A minibinder against UDP-N-acetylenolpyruvoylglucosamine reductase

The surface that the binder covered on UDP-N-acetylenolpyruvoylglucosamine reductase from Oceanobacillus was formed mainly by two helical stretches. One presented a phenylalanine, a leucine and a valine among lysines and arginines, and the other presented alanines and a methionine among glutamates.

The target sequence was: MKISSDILTPRDGNLKRPSQTNNASFQNLVQTQSEQLKTQEFTQMVKQITEQGDKLSRYRSFRELVKFKRMVKGFLEKATSEGYLLEKKQSFGMQGSRQLSTVKIIDEKIAKLAEDLMDEEKKTIDILGLIGEIKGLLVNIYT

The starting design, a helical minibinder of 64 residues, was: DDDDAIEEIYRLIKAAENADNPEERKKDLRELVRFFVKNDFDEEDDIRLYKLIDKLIRKLNEDD

Predicted starting complex, target first:
């Protein structure tokens, strides 16, 4: 019966069928907006990490490495506090295993990055490649 | 424990300072930096150790 419900129901795209009640639609909209704000925060952190990674690949200095590590660890701490990662001692055990592996992989890649930065056989493209792998793992945490 | 990791940092600093040649020194510095970034120290220790390592690296690069 209501013609207006056809107008409010986008057929394609999204198949998240809008709820048929205004209250439920508003609650979904608010929740979606909150999720978009969190995604924006993580995306901004990845942009900052990318800029620091570019500086690190150019200067290859200990100072820039430590700044890069601190930014990555800050990202991981924020992801834990927002519920995207589980803390080791807080794990309900079961669902956190794969995410704990991701953090370990990131830590190992940072350690390898430190080693490669001091290796004259490693070129800027090798350094940027490893930084790119780290960034990809970070993006996968929140997307 | 944290004290063990800090002791290892000082051991690695001393190894790099006492290296017999530039290639051994570079190896010792690489191990020092890798160990430092692999470990998570509390904020006070992290800052202090960072400054010690940074000063060492600058000093050793100038001696080449």

All structures and effects here are computational: a model's assessment of the predicted interface, not an experiment, decided each outcome.

In the starting model, V33 and F36 of the binder's second helix and Y50, I53, D54 and I57 of its third gathered around target F62. Binder R30 and V33 lay against target M118, and binder V37 against target L65 and K69. Salt bridges joined binder K26, R34, K38, D40 and D46 to target E120, E115, E108, K73 and R70, respectively. A script chose the substitutions, and each candidate was built on and compared with the current lead, the best design up to that point.

The first candidate modeled I53R, which appeared to impair binding severely. In the starting design, binder I53 rested against the ring of target F62 from the third helix. With arginine there, the binder could not be placed on the target with confidence, so no new contacts could be described. A long, charged side chain was probably a poor replacement for a compact hydrocarbon in a cluster that tended to exclude water.

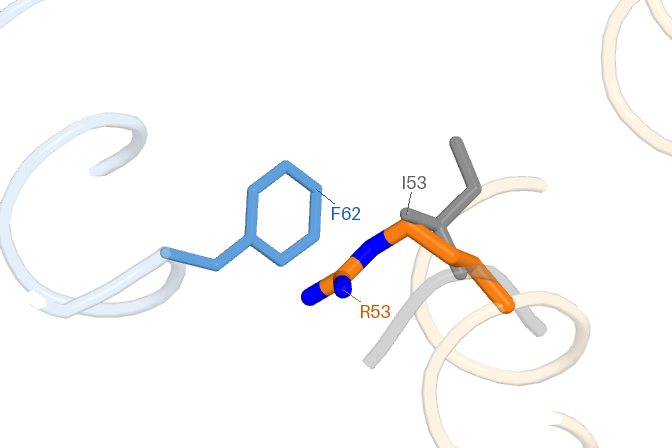
I53R is shown near target F62 with the variant laid onto the earlier design's pose, the old side chain in gray, the new one in orange and the target in blue. In every panel, a dashed line is a polar contact in that particular model; some don't hold up in repeat predictions, and the text doesn't count them.

Binding was next assessed for D54R with I57Y, and this candidate was predicted to bind far less strongly than the current lead. Both third-helix positions kept their contact with target F62, and the tyrosine also reached target M118. Elsewhere, target K69 lost its hydrogen bonds to the backbone of binder V37 and N39 and formed a salt bridge with binder D46. The larger side chains may have disturbed the seating of the helices, although neither could be blamed individually.

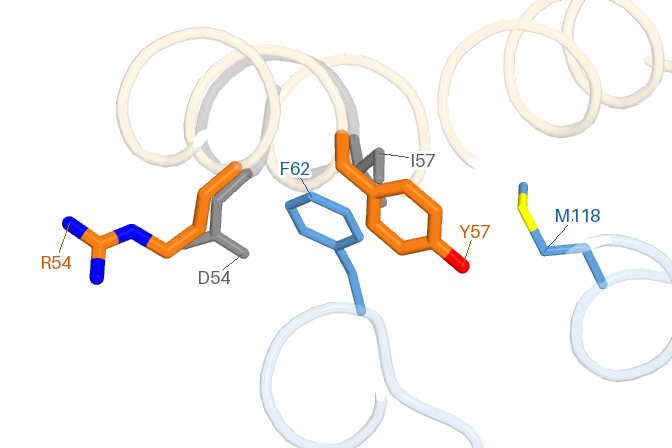
D54R and I57Y are shown with target F62 and M118.

The binder bearing I47P was expected to engage the target much less tightly than the current lead. Binder I47, in the third helix, had only grazed target R70, and the proline made no lasting contact. The salt bridge from neighboring binder D46 to target R70 disappeared, as did the backbone hydrogen bond from binder N39 to target K69. Proline lacks the amide hydrogen that a helix uses for bonding, so local distortion was a plausible cause.

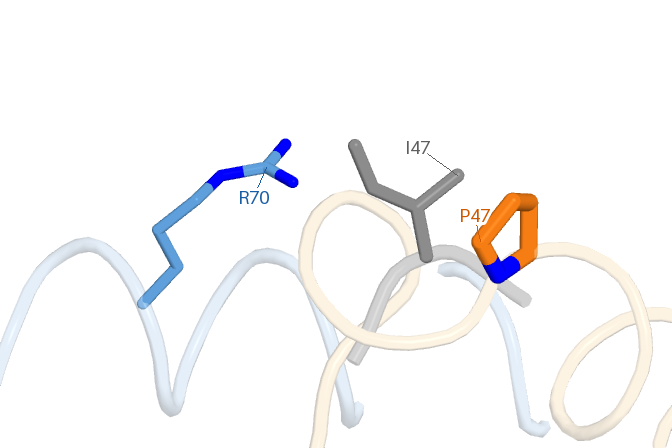
I47P is shown with target R70.

For L29A with N39W, the computed effect on binding was strongly unfavorable. Alanine gave up the faint contact that binder L29 had made with target M118 from the second helix. In the following loop, tryptophan merely brushed target K69, to which N39 had made a backbone hydrogen bond. Binder V37 also lost its packing and hydrogen bond with K69, and binder D40 its salt bridge with target K73. The losses suggested a disturbed loop, but the two substitutions were not tested apart.

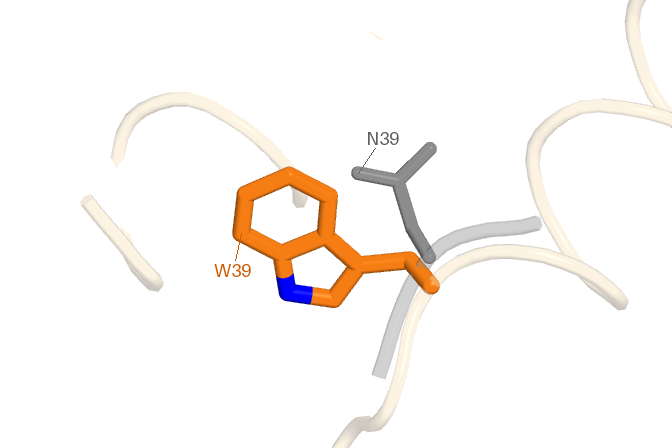
N39W is shown, with no target residue close enough to be drawn.

The candidate combining R34N and V37A engaged the target far less strongly in the prediction than the current lead did. Both positions lay in the second helix. Asparagine exchanged the salt bridge between binder R34 and target E115 for a hydrogen bond to the backbone of target A111. Alanine kept the backbone hydrogen bond to target K69 but no longer packed against L65 or K69. Its methyl group may have left a nonpolar space unfilled, though the change at position 34 could also have contributed.

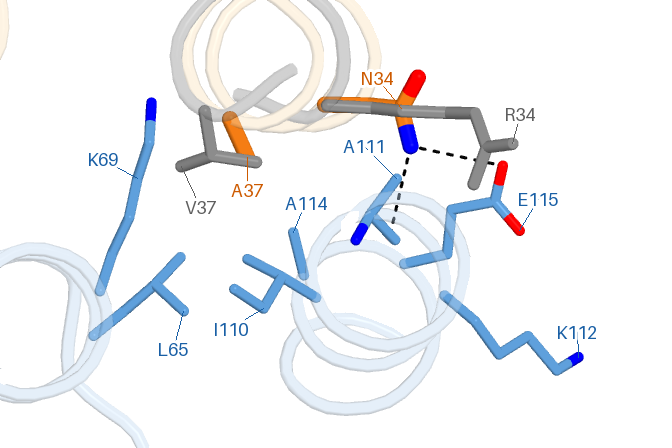
R34N and V37A are shown with target residues including L65, K69, A111 and E115.

When L29E was modeled alone, it appeared to impair binding. Glutamate skimmed target M118 just as leucine had, so the contacts did not explain the decline. One possibility was that a charge was unwelcome beside the methionine or within the binder's own packing.

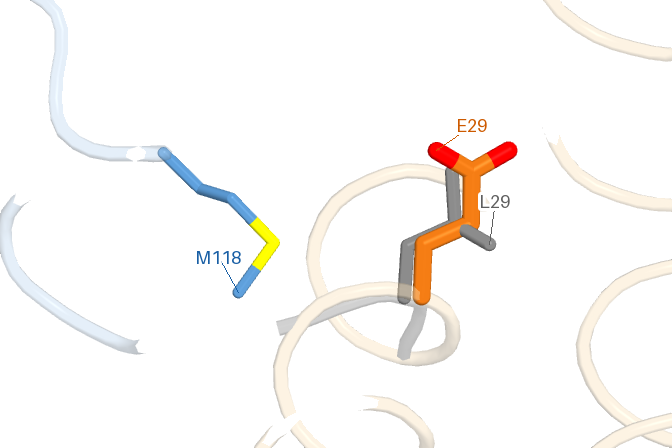
L29E is shown with target M118.

On assessment, the D46E candidate was predicted to bind about as strongly as the current lead. The longer acid preserved the salt bridge from the third helix to target R70, suggesting that this pairing tolerated some variation in reach. Binder R30 lost its hydrogen bond to the backbone of target M118, and binder V37 its packing against target K69, without evident net cost. The substitution was not kept, and the starting design remained the current lead.

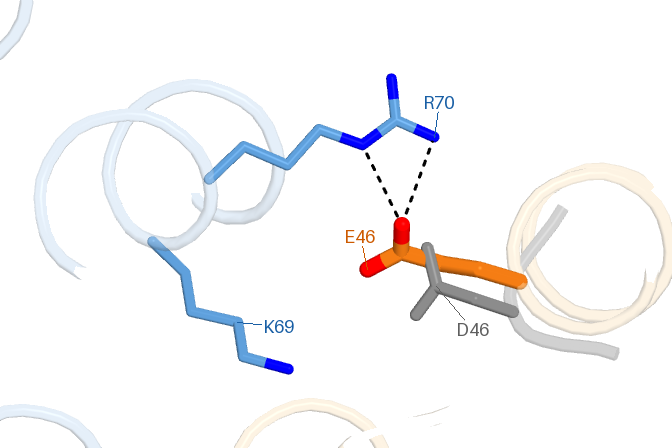
D46E is shown with target K69 and R70.

The binder bearing V37I and D42E was predicted to engage the target more tightly than the current lead. Isoleucine retained the valine's packing against target L65 and K69 and its backbone hydrogen bond to K69, and it extended to target A114. Binder position 42, in the loop, made no persistent target contact with either acid. The added carbon at position 37, helping to span the two target helices, was thus the likelier source of the gain, although no candidate isolated it. Both substitutions were carried forward in the new lead.

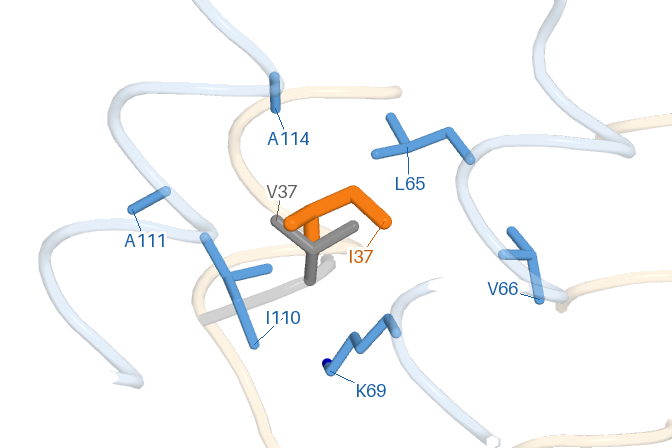
V37I is shown with target residues including L65, K69, I110 and A114.

For N18E, the computed effect on binding was essentially neutral. This position lay in the binder's first helix, and neither asparagine nor glutamate held a contact with the target. The added charge presumably had no partner to attract or repel across the interface, and it was not retained.

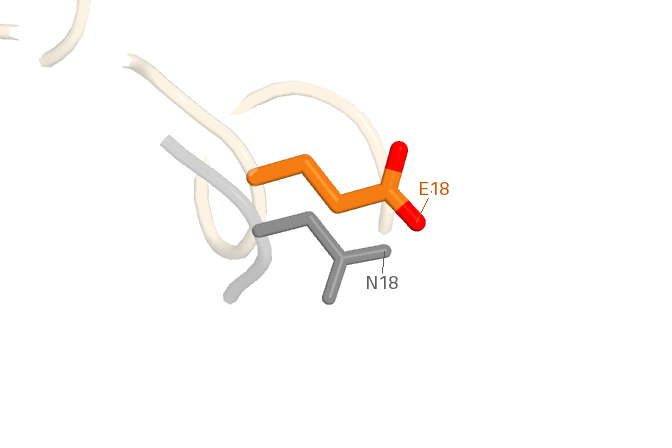
N18E is shown, with no target residue near enough to appear.

The candidate with I37E and I47D engaged the target far less strongly in the model than the current lead did. Binder I37 had been seated against target L65, K69 and A114, while binder I47 lay at the fringe near target R70. No reliable arrangement of the complex emerged with the two acids. The cost of stripping water from a carboxylate at position 37 was a reasonable explanation, and aspartate, a poor helix former, may have added to the damage.

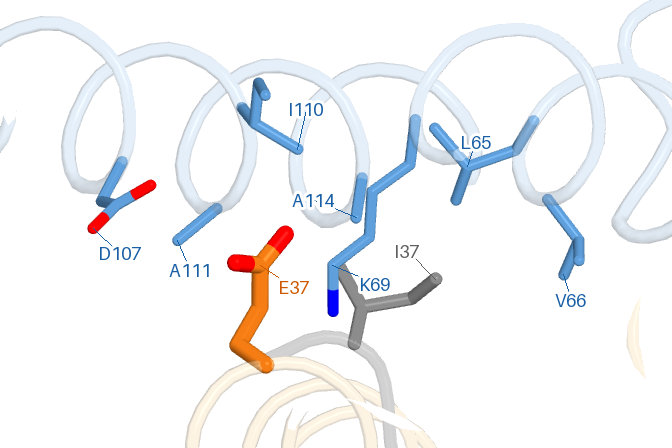
I37E is shown with target residues including L65, K69, D107 and A114.

The next model carried F36L, which appeared to weaken binding greatly. Binder F36, in the second helix, had lain against target F62. Leucine lost that contact and instead made a backbone hydrogen bond to target K69, with the binder in a different orientation. Since leucine is also hydrophobic, the result implied that the size and flat face of an aromatic ring helped to set the binder in place.

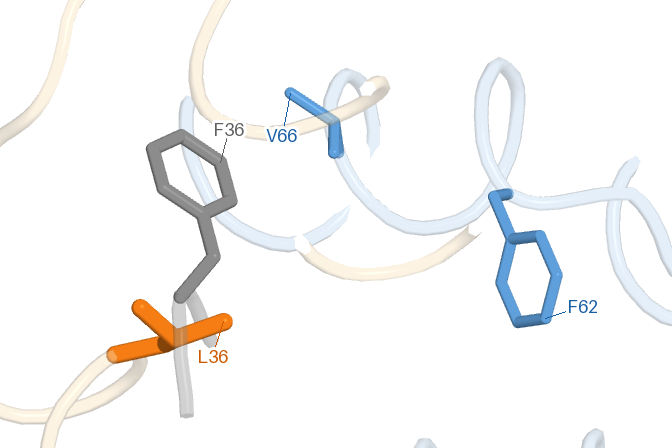
F36L is shown with target F62 and V66.

Binding was then assessed for I37D, and it was predicted to be far weaker than that of the current lead. The isoleucine that had met target L65, K69 and A114 became a short acid, and the model no longer settled on a trustworthy complex. This single substitution showed that an acid at position 37 was enough to spoil the prediction. Despite the nearby lysine, the site apparently behaved as a nonpolar one, perhaps because much of a lysine side chain is hydrocarbon.

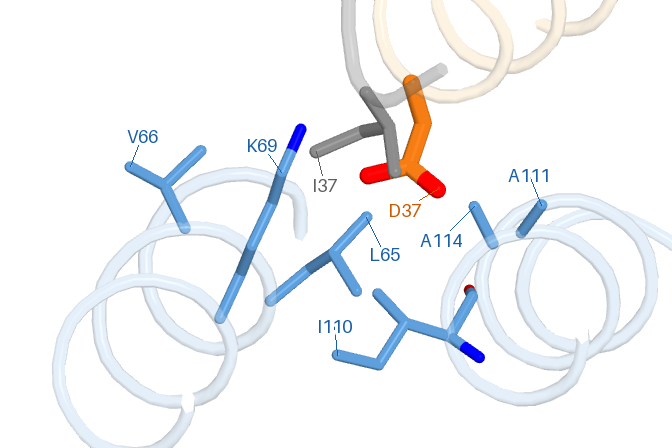
I37D is shown with target residues including L65, K69, I110 and A114.

The binder bearing F36I and K38F was expected to hold the target much less tightly than the current lead. Position 36 left target F62 and only glanced off K69, while position 38, also in the second helix, moved from target A111 to D107. As the binder shifted, its R30 traded packing on target M118 for packing and a salt bridge with E115, and its R34 stopped packing against E115. Target A114 met binder V33 in place of I37. The outcome agreed with a need for a ring at position 36, but K38F could have shared the responsibility.

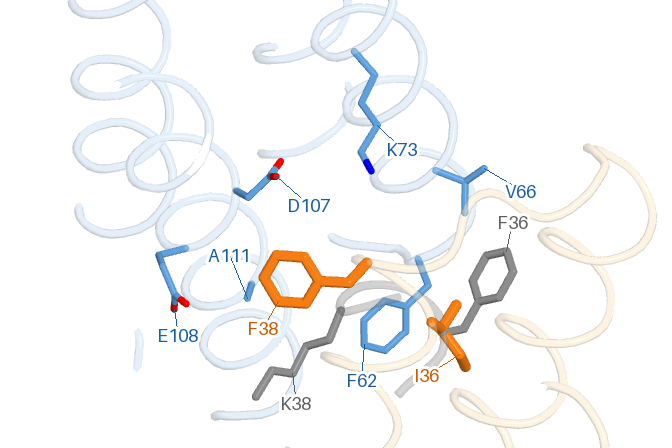
F36I and K38F are shown with target residues including F62, V66, D107 and A111.

For R34L, the computed effect on binding was favorable. Binder R34 had lain against target E115 and formed a salt bridge with it. Leucine surrendered the charge pair but packed against target A114, E115 and M118. An exposed salt bridge often yields little because water already solvates both partners, so covering the alanine and methionine was probably the better exchange. R34L joined V37I and D42E in the current lead.

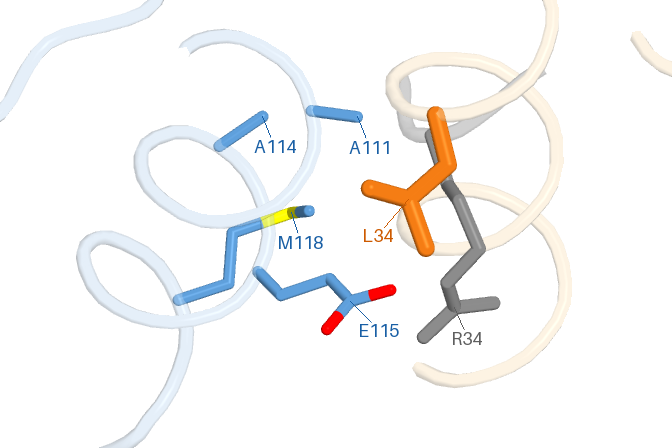
R34L is shown with target A111, A114, E115 and M118.

The I37Y candidate was predicted to engage the target far less strongly than the current lead did. In that lead, binder I37 fitted among target L65, K69, I110 and A114, whereas the tyrosine variant could not be positioned with any certainty. A large, rigid ring tipped with a hydroxyl probably exceeded the room between the target helices. Taken with the earlier candidates, this pointed to a site selective for both size and polarity.

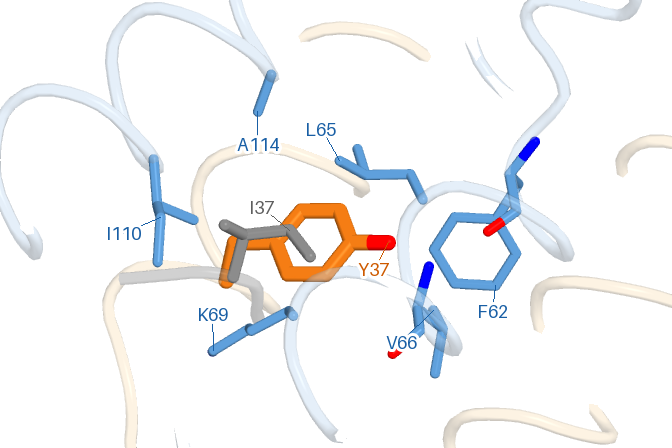
I37Y is shown with target residues including L65, K69, I110 and A114.

Modeled together, F36Y and K38R appeared to leave binding about unchanged. Tyrosine packed against target F62 and V66 as phenylalanine did in the current lead, consistent with the ring being the important feature. Arginine kept the lysine's contact with target A111 and added a salt bridge to target E115, with no net benefit evident for the pair. Neither substitution was carried forward.

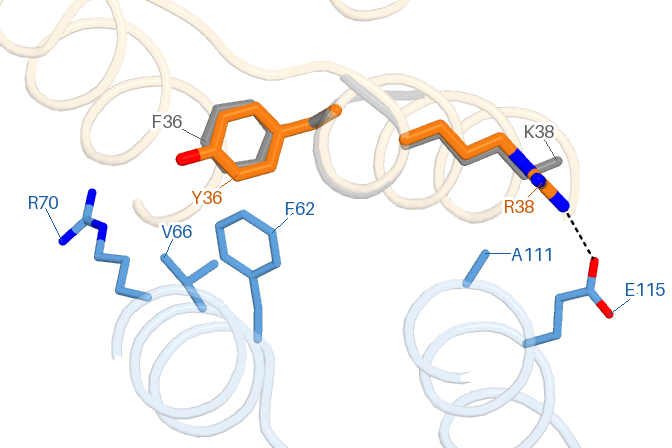
F36Y and K38R are shown with target F62, V66, R70, A111 and E115.

The best design overall carried R34L, V37I and D42E. It was predicted to bind far better than the starting design, and its interface was modeled with confidence.

Its sequence was: DDDDAIEEIYRLIKAAENADNPEERKKDLRELVLFFIKNDFEEEDDIRLYKLIDKLIRKLNEDD

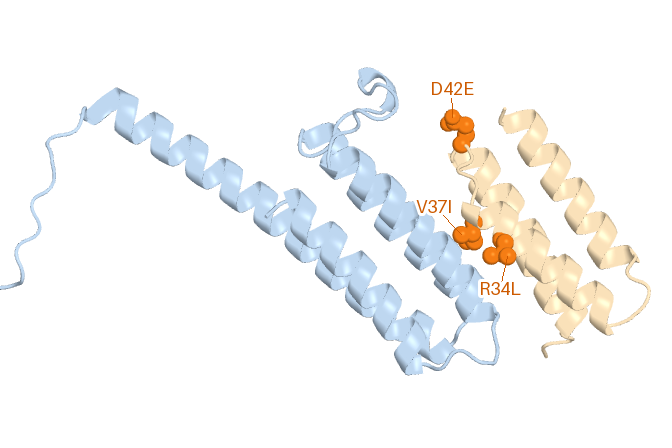
The whole final complex is shown with the target in pale blue, the binder in pale orange and the side chains that differ from the start as orange spheres.

Against this target, the predictions favored a closely fitted nonpolar center supplied largely by the binder's second helix. Position 37 was best served by a medium, branched hydrocarbon, with isoleucine fitting among target L65, K69, I110 and A114. Position 34 did better with leucine over target A114, E115 and M118 than with a charge partner for E115. Position 36 called for an aromatic ring, phenylalanine or apparently tyrosine, against target F62 and V66. Binder V33, Y50, I53, D54 and I57 completed the enclosure of F62, and binder R30 and V33 covered M118. At the rim, the favored design kept backbone hydrogen bonds from positions 37 and 39 to target K69, an acid at position 40 for target K69 and K73, and an acid at position 46 for target R70.

The predictions disfavored an acid or a bulky ring at binder position 37, an aliphatic side chain at 36, arginine at 53, glutamate at 29 and proline at 47. The pairs D54R with I57Y, L29A with N39W, and R34N with V37A also fared poorly, although their members were not separated. Overall, the predictions favored matching the shape of the target's nonpolar patch and keeping added charge away from its center.